# Substitutions in a minibinder against 6-carboxy-5,6,7,8-tetrahydropterin synthase

The target was 6-carboxy-5,6,7,8-tetrahydropterin synthase from Bacteroidales.

Target sequence: MFTVIKRMEISASHKLVLPYRSKCASLHGHNWIITVYCRSARLNSEGMVVDFTRIKEVVTEKLDHQNLNEVLPFNPTAENIARWVCKQIPQCYKVEVQESEGNIVIYEKDPVGAEGQE

Starting binder: QKLDMKKYLSKYPTPPEKANVFGVFAADASSNKELFEIYEKFKSLLPKKYHKTLKKNYDWHLNELNQ

Folding the sequences together gives this model.
Amino acid sequence: MFTVIKRMEISASHKLVLPYRSKCASLHGHNWIITVYCRSARLNSEGMVVDFTRIKEVVTEKLDHQNLNEVLPFNPTAENIARWVCKQIPQCYKVEVQESEGNIVIYEKDPVGAEGQE
Amino acid sequence: QKLDMKKYLSKYPTPPEKANVFGVFAADASSNKELFEIYEKFKSLLPKKYHKTLKKNYDWHLNELNQ
Repeated sequence: MFTVIKRMEISASHKLVLPYRSKCASLHGHNWIITVYCRSARLNSEGMVVDFTRIKEVVTEKLDHQNLNEVLPFNPTAENIARWVCKQIPQCYKVEVQESEGNIVIYEKDPVGAEGQE
Repeated sequence: QKLDMKKYLSKYPTPPEKANVFGVFAADASSNKELFEIYEKFKSLLPKKYHKTLKKNYDWHLNELNQ
């Protein structure tokens, strides 16, 4: 089993849809740190789980220097962002999104062949 | 949890933001019919200039629901 980890920093703004008053419901920006965790038992024909450059392109082309409300089709919470990033990369099983210092979300999906695979 | 669509829409003035408001309600939909009913409700509450972005987000949520 091989695991690859790609940590990326992006600059992006967002405004959250919330049922209560909050500063997060006004447009504001972060330097986001997004860490993508990919794994596979098999390497591709180039000897990789997935190309680190491809991971960077998938994340940064969509998110970097963007207003996340404009480019994402959902309420851009750190949780929703983490899940969305994970879904963009087939080999991905875990994404960590640091919104700001001390504010970290982790999304993990079930292992490939969940239930009955120990 | 009961959310007031009109109250939210007044707080979020741009087309992408109003479509994100729709997304919060859409996340609770458990069927294609329920999702469509929420979409039609938002469409009826919003002027035509918001409908393109609303439809884009509806299509995404519909695709996610059918996964």

All structures and binding effects described here were predicted by computation rather than measured in a laboratory.

## V21T

With V21T, the binder was predicted to hold the target far less tightly. V21, in binder helix 2, had rested against target V17, and the variant had no reliable bound position. Threonine is about the size of valine, so its hydroxyl probably suited this nonpolar contact poorly. The starting design remained the current lead.

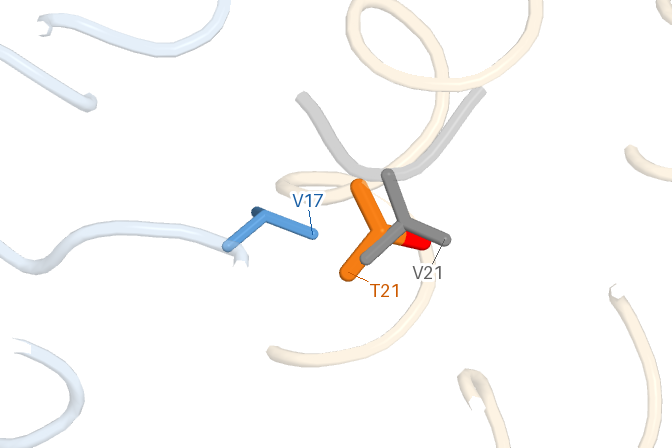
V21T near target V17, overlaid on the earlier pose, with the old side chain gray, the new one orange and the target blue. In every panel, a dashed line is a polar contact in that particular model; some don't hold up in repeat predictions, and the text doesn't count them.

## E17W

E17W modified helix 2, and predicted affinity fell. Binder E17 had packed against target K15 and formed a salt bridge with it. Tryptophan cannot supply the negative charge, which may explain why the variant could not be placed with confidence. It was dropped.

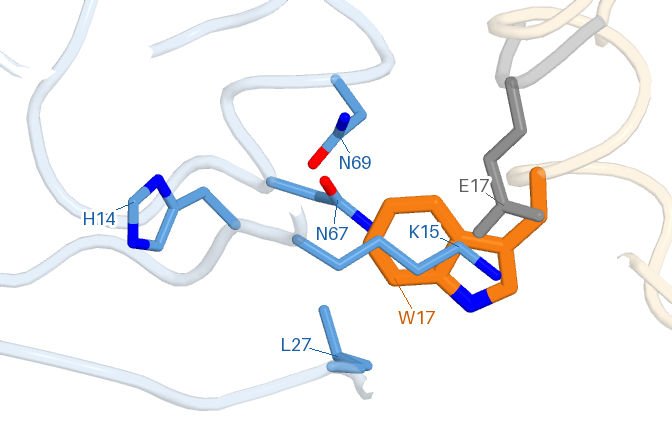
E17W with target H14, K15, L27, N67 and N69.

## E64L

What E64L did was sharply reduce modelled binding. E64, in binder helix 4, had formed a salt bridge with target K87. Neutral leucine cannot, and no dependable complex emerged, suggesting that the charge pair mattered. Glutamate stayed.

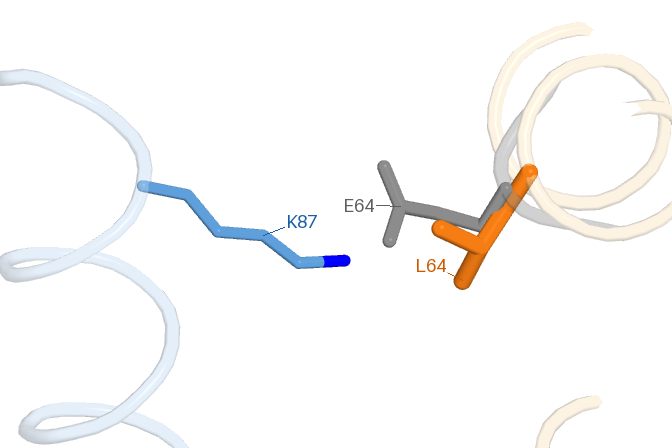
E64L and target K87, overlaid on the earlier pose.

## E17D

Swapped into the current lead, E17D severely impaired predicted binding and was discarded. Aspartate retained the charge that had paired with target K15, yet the binder's placement became uncertain. Being one carbon shorter, it may have lacked the necessary reach.

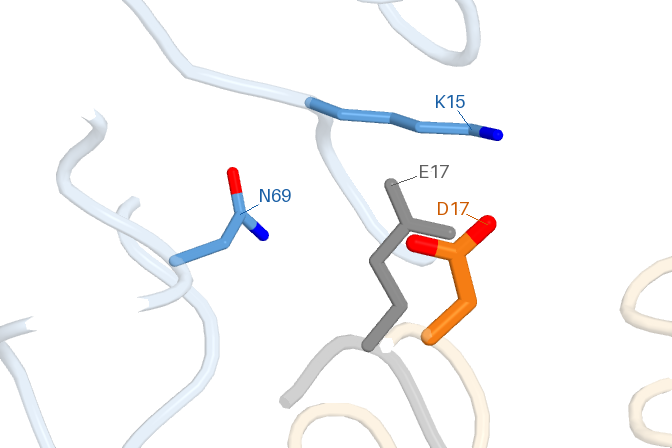
E17D with target K15 and N69, overlaid on the earlier pose.

## W60L+H61F

Following W60L+H61F, the complex showed much weaker computed binding. In binder helix 4, W60 had lain against target P73 and F74, while H61 hydrogen-bonded to the P73 backbone. Leucine offers less packing surface, and phenylalanine cannot make that bond. Either loss could explain the lack of a convincing pose, and neither substitution was kept.

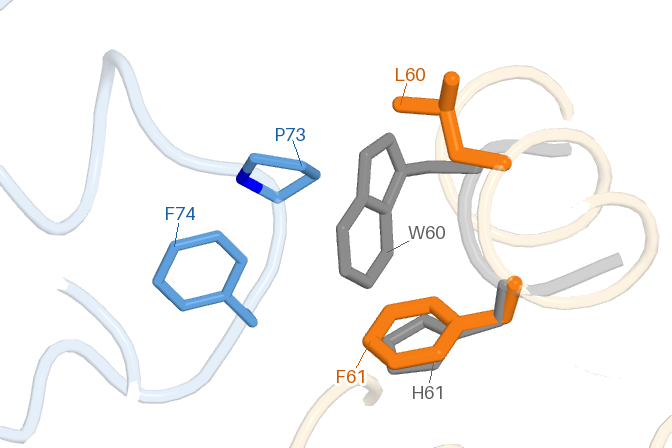
W60L+H61F with target P73 and F74, overlaid on the earlier pose.

## Y12Q

With Y12Q, the binder was expected to bind less tightly. Y12, in a binder loop, had contacted target K15, L16 and V17 and hydrogen-bonded to the backbone of L16 and L18. Glutamine can form hydrogen bonds but probably could not replace the ring's packing. The variant lacked a clear binding mode and was set aside.

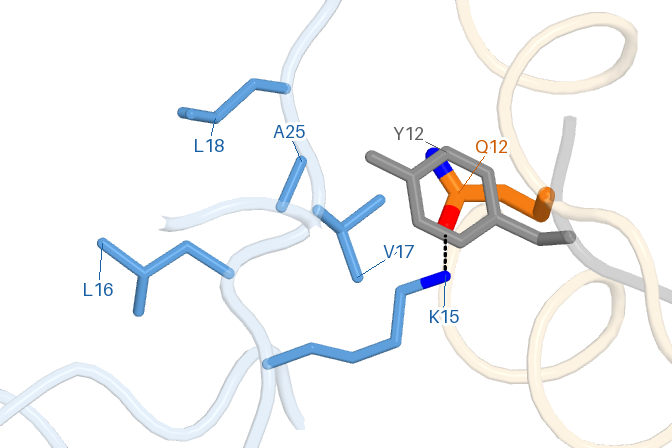
Y12Q with target K15, L16, V17, L18 and A25.

## N20V

N20V altered helix 2, and computed affinity fell steeply. Binder N20 had hydrogen-bonded to target N69 and the F74 backbone, while touching F74 and N75. Valine's side chain has no polar group for those bonds, a plausible reason why no trustworthy pose was found. The current lead stood.

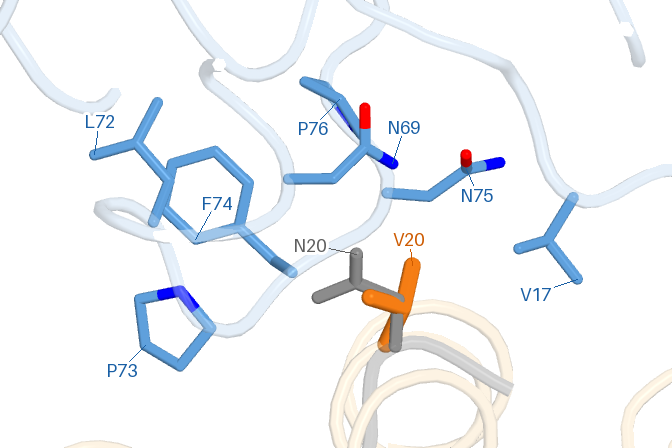
N20V with target V17, N69 and L72 through P76.

## Y8N+E17M

What Y8N+E17M did was greatly reduce predicted binding. Y8, in binder helix 1, had covered target V17, L18 and P19, a nonpolar stretch that small, polar asparagine seemed ill suited to. Methionine also removed the charge facing target K15. The bound arrangement was unresolved, the two effects could not be separated, and the pair was dropped.

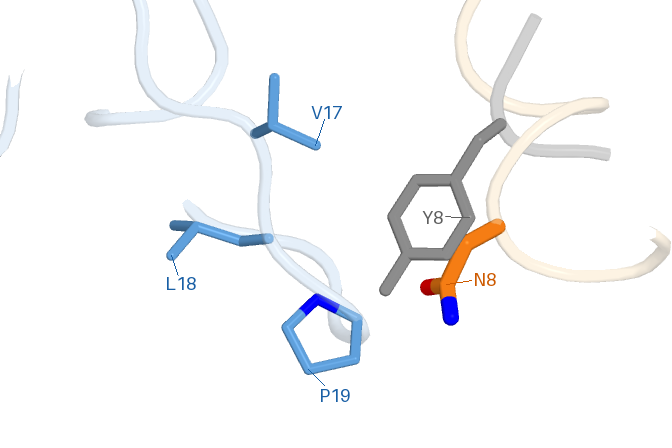
Y8N with target V17, L18 and P19, overlaid on the earlier pose.

## G23K

Swapped into the current lead, G23K strongly boosted modelled binding. G23, in binder helix 2, had made no lasting target contact. Lysine hydrogen-bonded to the backbone of target N69 and L72 and lay along P73 and F74. Both parts of its side chain probably helped, since an amino group suits exposed backbone carbonyls and a hydrocarbon stem suits nonpolar rings.

The binder also shifted. Its Y12 lost the packing with target K15 and the bond to target L16, and its P16 left target E70. The gains apparently outweighed these losses, and this variant became the current lead.

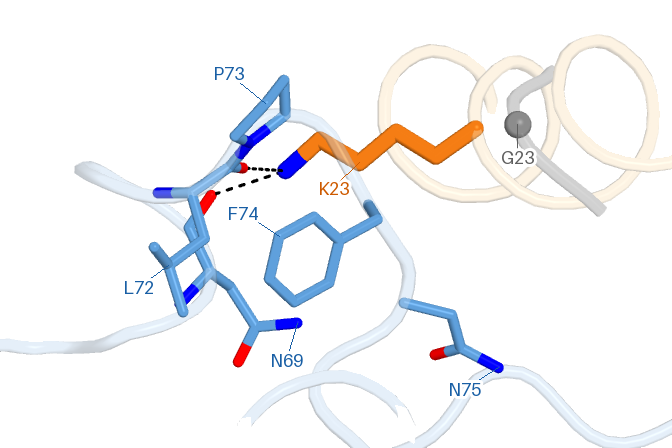
G23K with target N69, L72, P73, F74 and N75.

## Y12F

Following Y12F, the complex showed weaker predicted binding. Binder Y12 had been touching target V17 and L18 and hydrogen-bonding to the L18 backbone. Phenylalanine contacted target V17 and A25 but made no such bond, suggesting that the hydroxyl contributed alongside the ring. Tyrosine was retained.

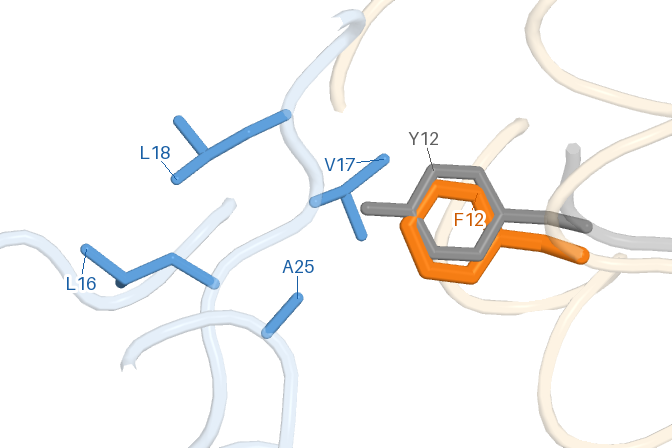
Y12F with target L16, V17, L18 and A25.

## Y12I+E64G

With Y12I+E64G, the binder was predicted to bind far less tightly. The pair removed the tyrosine that bonded to target L18 and the glutamate that paired with target K87, and glycine may also have loosened helix 4. No credible pose remained, and the variant was rejected with each substitution's share unknown.

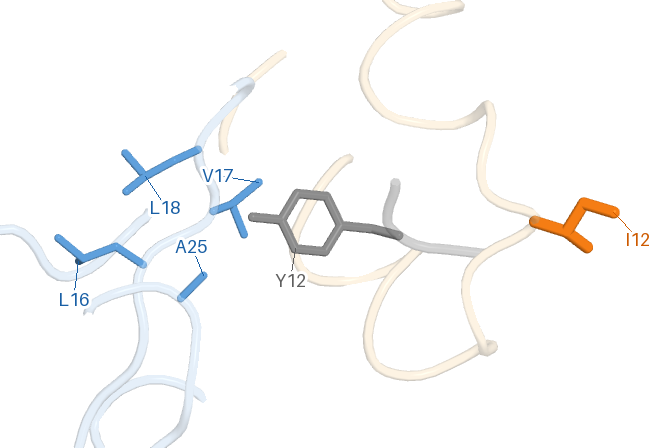
Y12I with target L16, V17, L18 and A25, overlaid on the earlier pose.

## K11I

K11I modified helix 1, and expected affinity fell. Binder K11 had leaned on target P19 and Y20 and hydrogen-bonded to the Y20 backbone. Isoleucine kept the packing and reached target R21 but lost the bond, while binder K7 gained one to the target's P19 backbone. The new contacts apparently did not compensate, and K11 stayed.

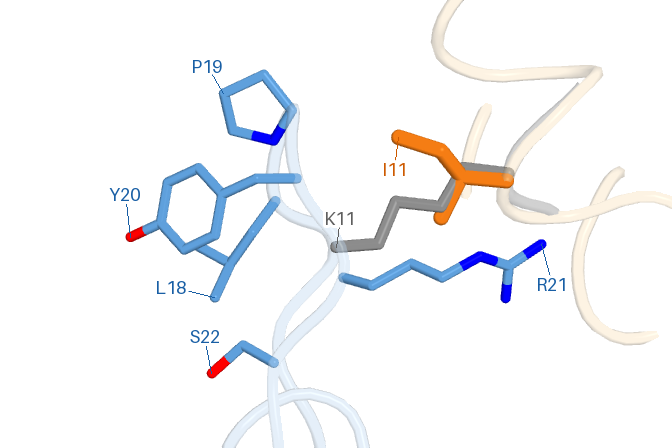
K11I with target L18, P19, Y20, R21 and S22.

## V21N

What V21N did was sharply reduce computed binding. Binder V21 only grazed target V17 in the current lead, yet the variant could not be positioned reliably and was discarded. As with threonine, a polar group seemed unwelcome here, though so light a contact hardly explained the size of the loss.

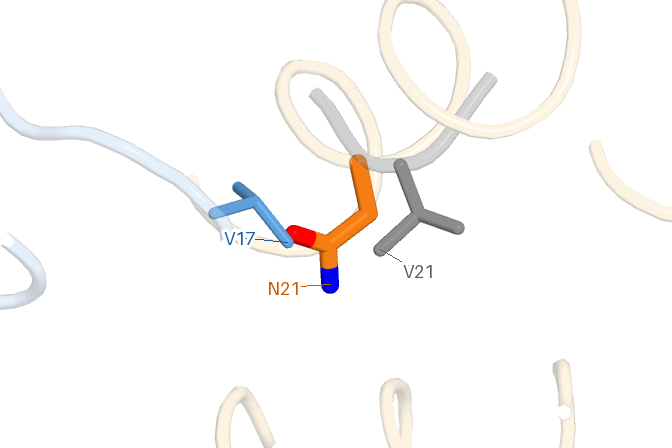
V21N beside target V17.

## K18L+N20D

Swapped into the current lead, K18L+N20D greatly impaired predicted binding and was not kept. Before and after these helix 2 substitutions, binder position 18 had no persistent target contact, and position 20 merely brushed target K15, V17 and N69. The contacts did not explain the result.

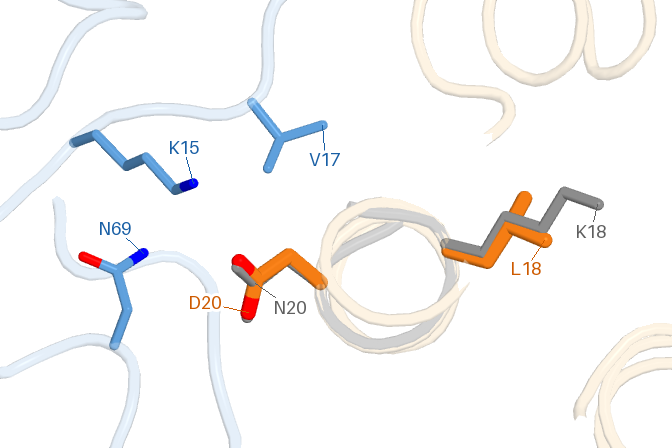
K18L+N20D with target K15, V17 and N69.

## K7M+N20E

Following K7M+N20E, the complex showed improved modelled binding. In binder helix 1, M7 rested on target P19 as lysine had. Binder E20 turned asparagine's glancing contacts into packing and a hydrogen bond with target N69. Glutamate's extra length may have supplied the reach, but neither substitution was tested alone. Both entered the current lead.

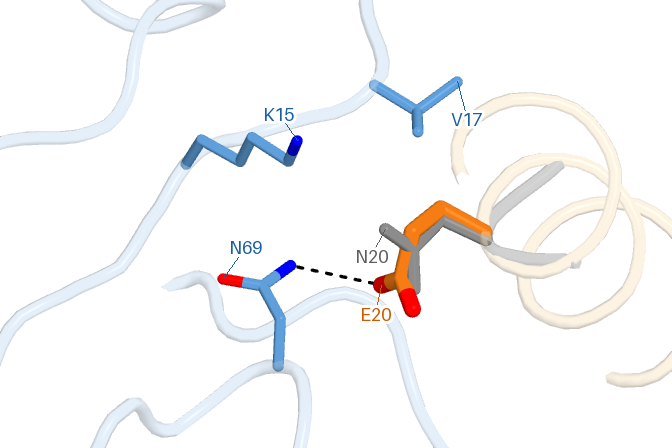
N20E with target K15, V17 and N69.

## K18L

With K18L, the binder was predicted to hold the target much less tightly, so lysine stayed. Neither side chain at this helix 2 position steadily touched the target, leaving the loss unexplained by contacts. The result suggested that N20D need not have caused the earlier decline with K18L+N20D.

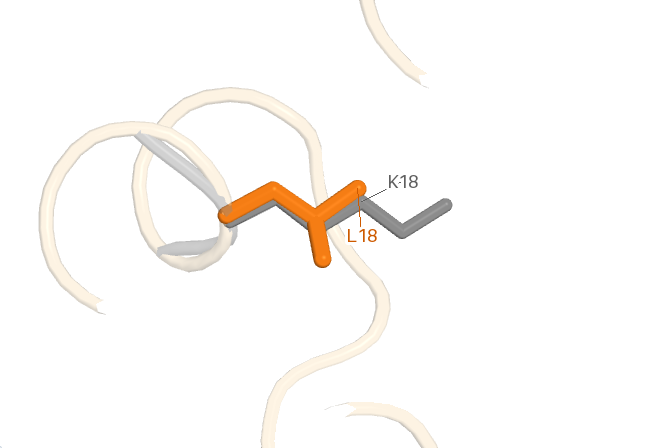
K18L, with no target residue near enough to be drawn.

## The final design and what the predictions favored

The best design carried K7M+N20E+G23K and was predicted to bind far better than the starting binder, with a confidently modelled interface.

Final sequence: QKLDMKMYLSKYPTPPEKAEVFKVFAADASSNKELFEIYEKFKSLLPKKYHKTLKKNYDWHLNELNQ

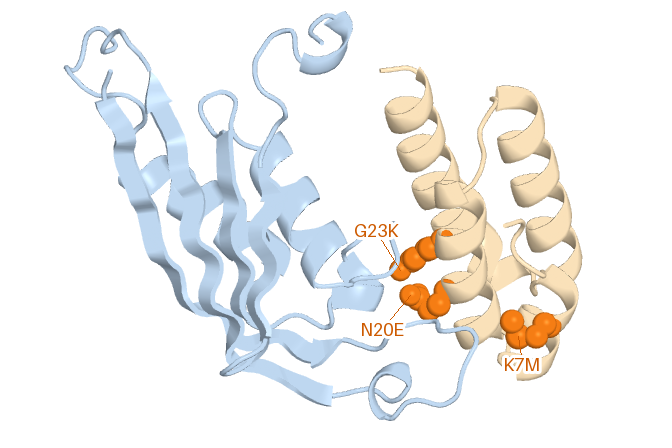
The final complex, with the target pale blue, the binder pale orange and the substituted side chains as orange spheres.

The predictions favored a binder that combined nonpolar packing with backbone hydrogen bonds along two target loops. At target V17 through Y20, binder M7, Y8, K11 and V24 provided packing. Binder position 12 did best as tyrosine, with a ring for target V17 and a hydroxyl suited to the L18 backbone.

Around target N69 through N75, long polar side chains were preferred. Binder K23 gave the clearest single gain, and E20, introduced with M7, bonded to target N69. From binder helix 4, N57 and aromatic W60 packed against target P73, H61 bonded to its backbone, and acidic E64 paired with target K87.

The predictions disfavored polar replacements for binder V21, shrinking the interface aromatics, and removing hydrogen-bonding or charged groups at binder positions 11, 12, 20 and 64. They also favored keeping binder E17 and K18, although neither was among the final contacts.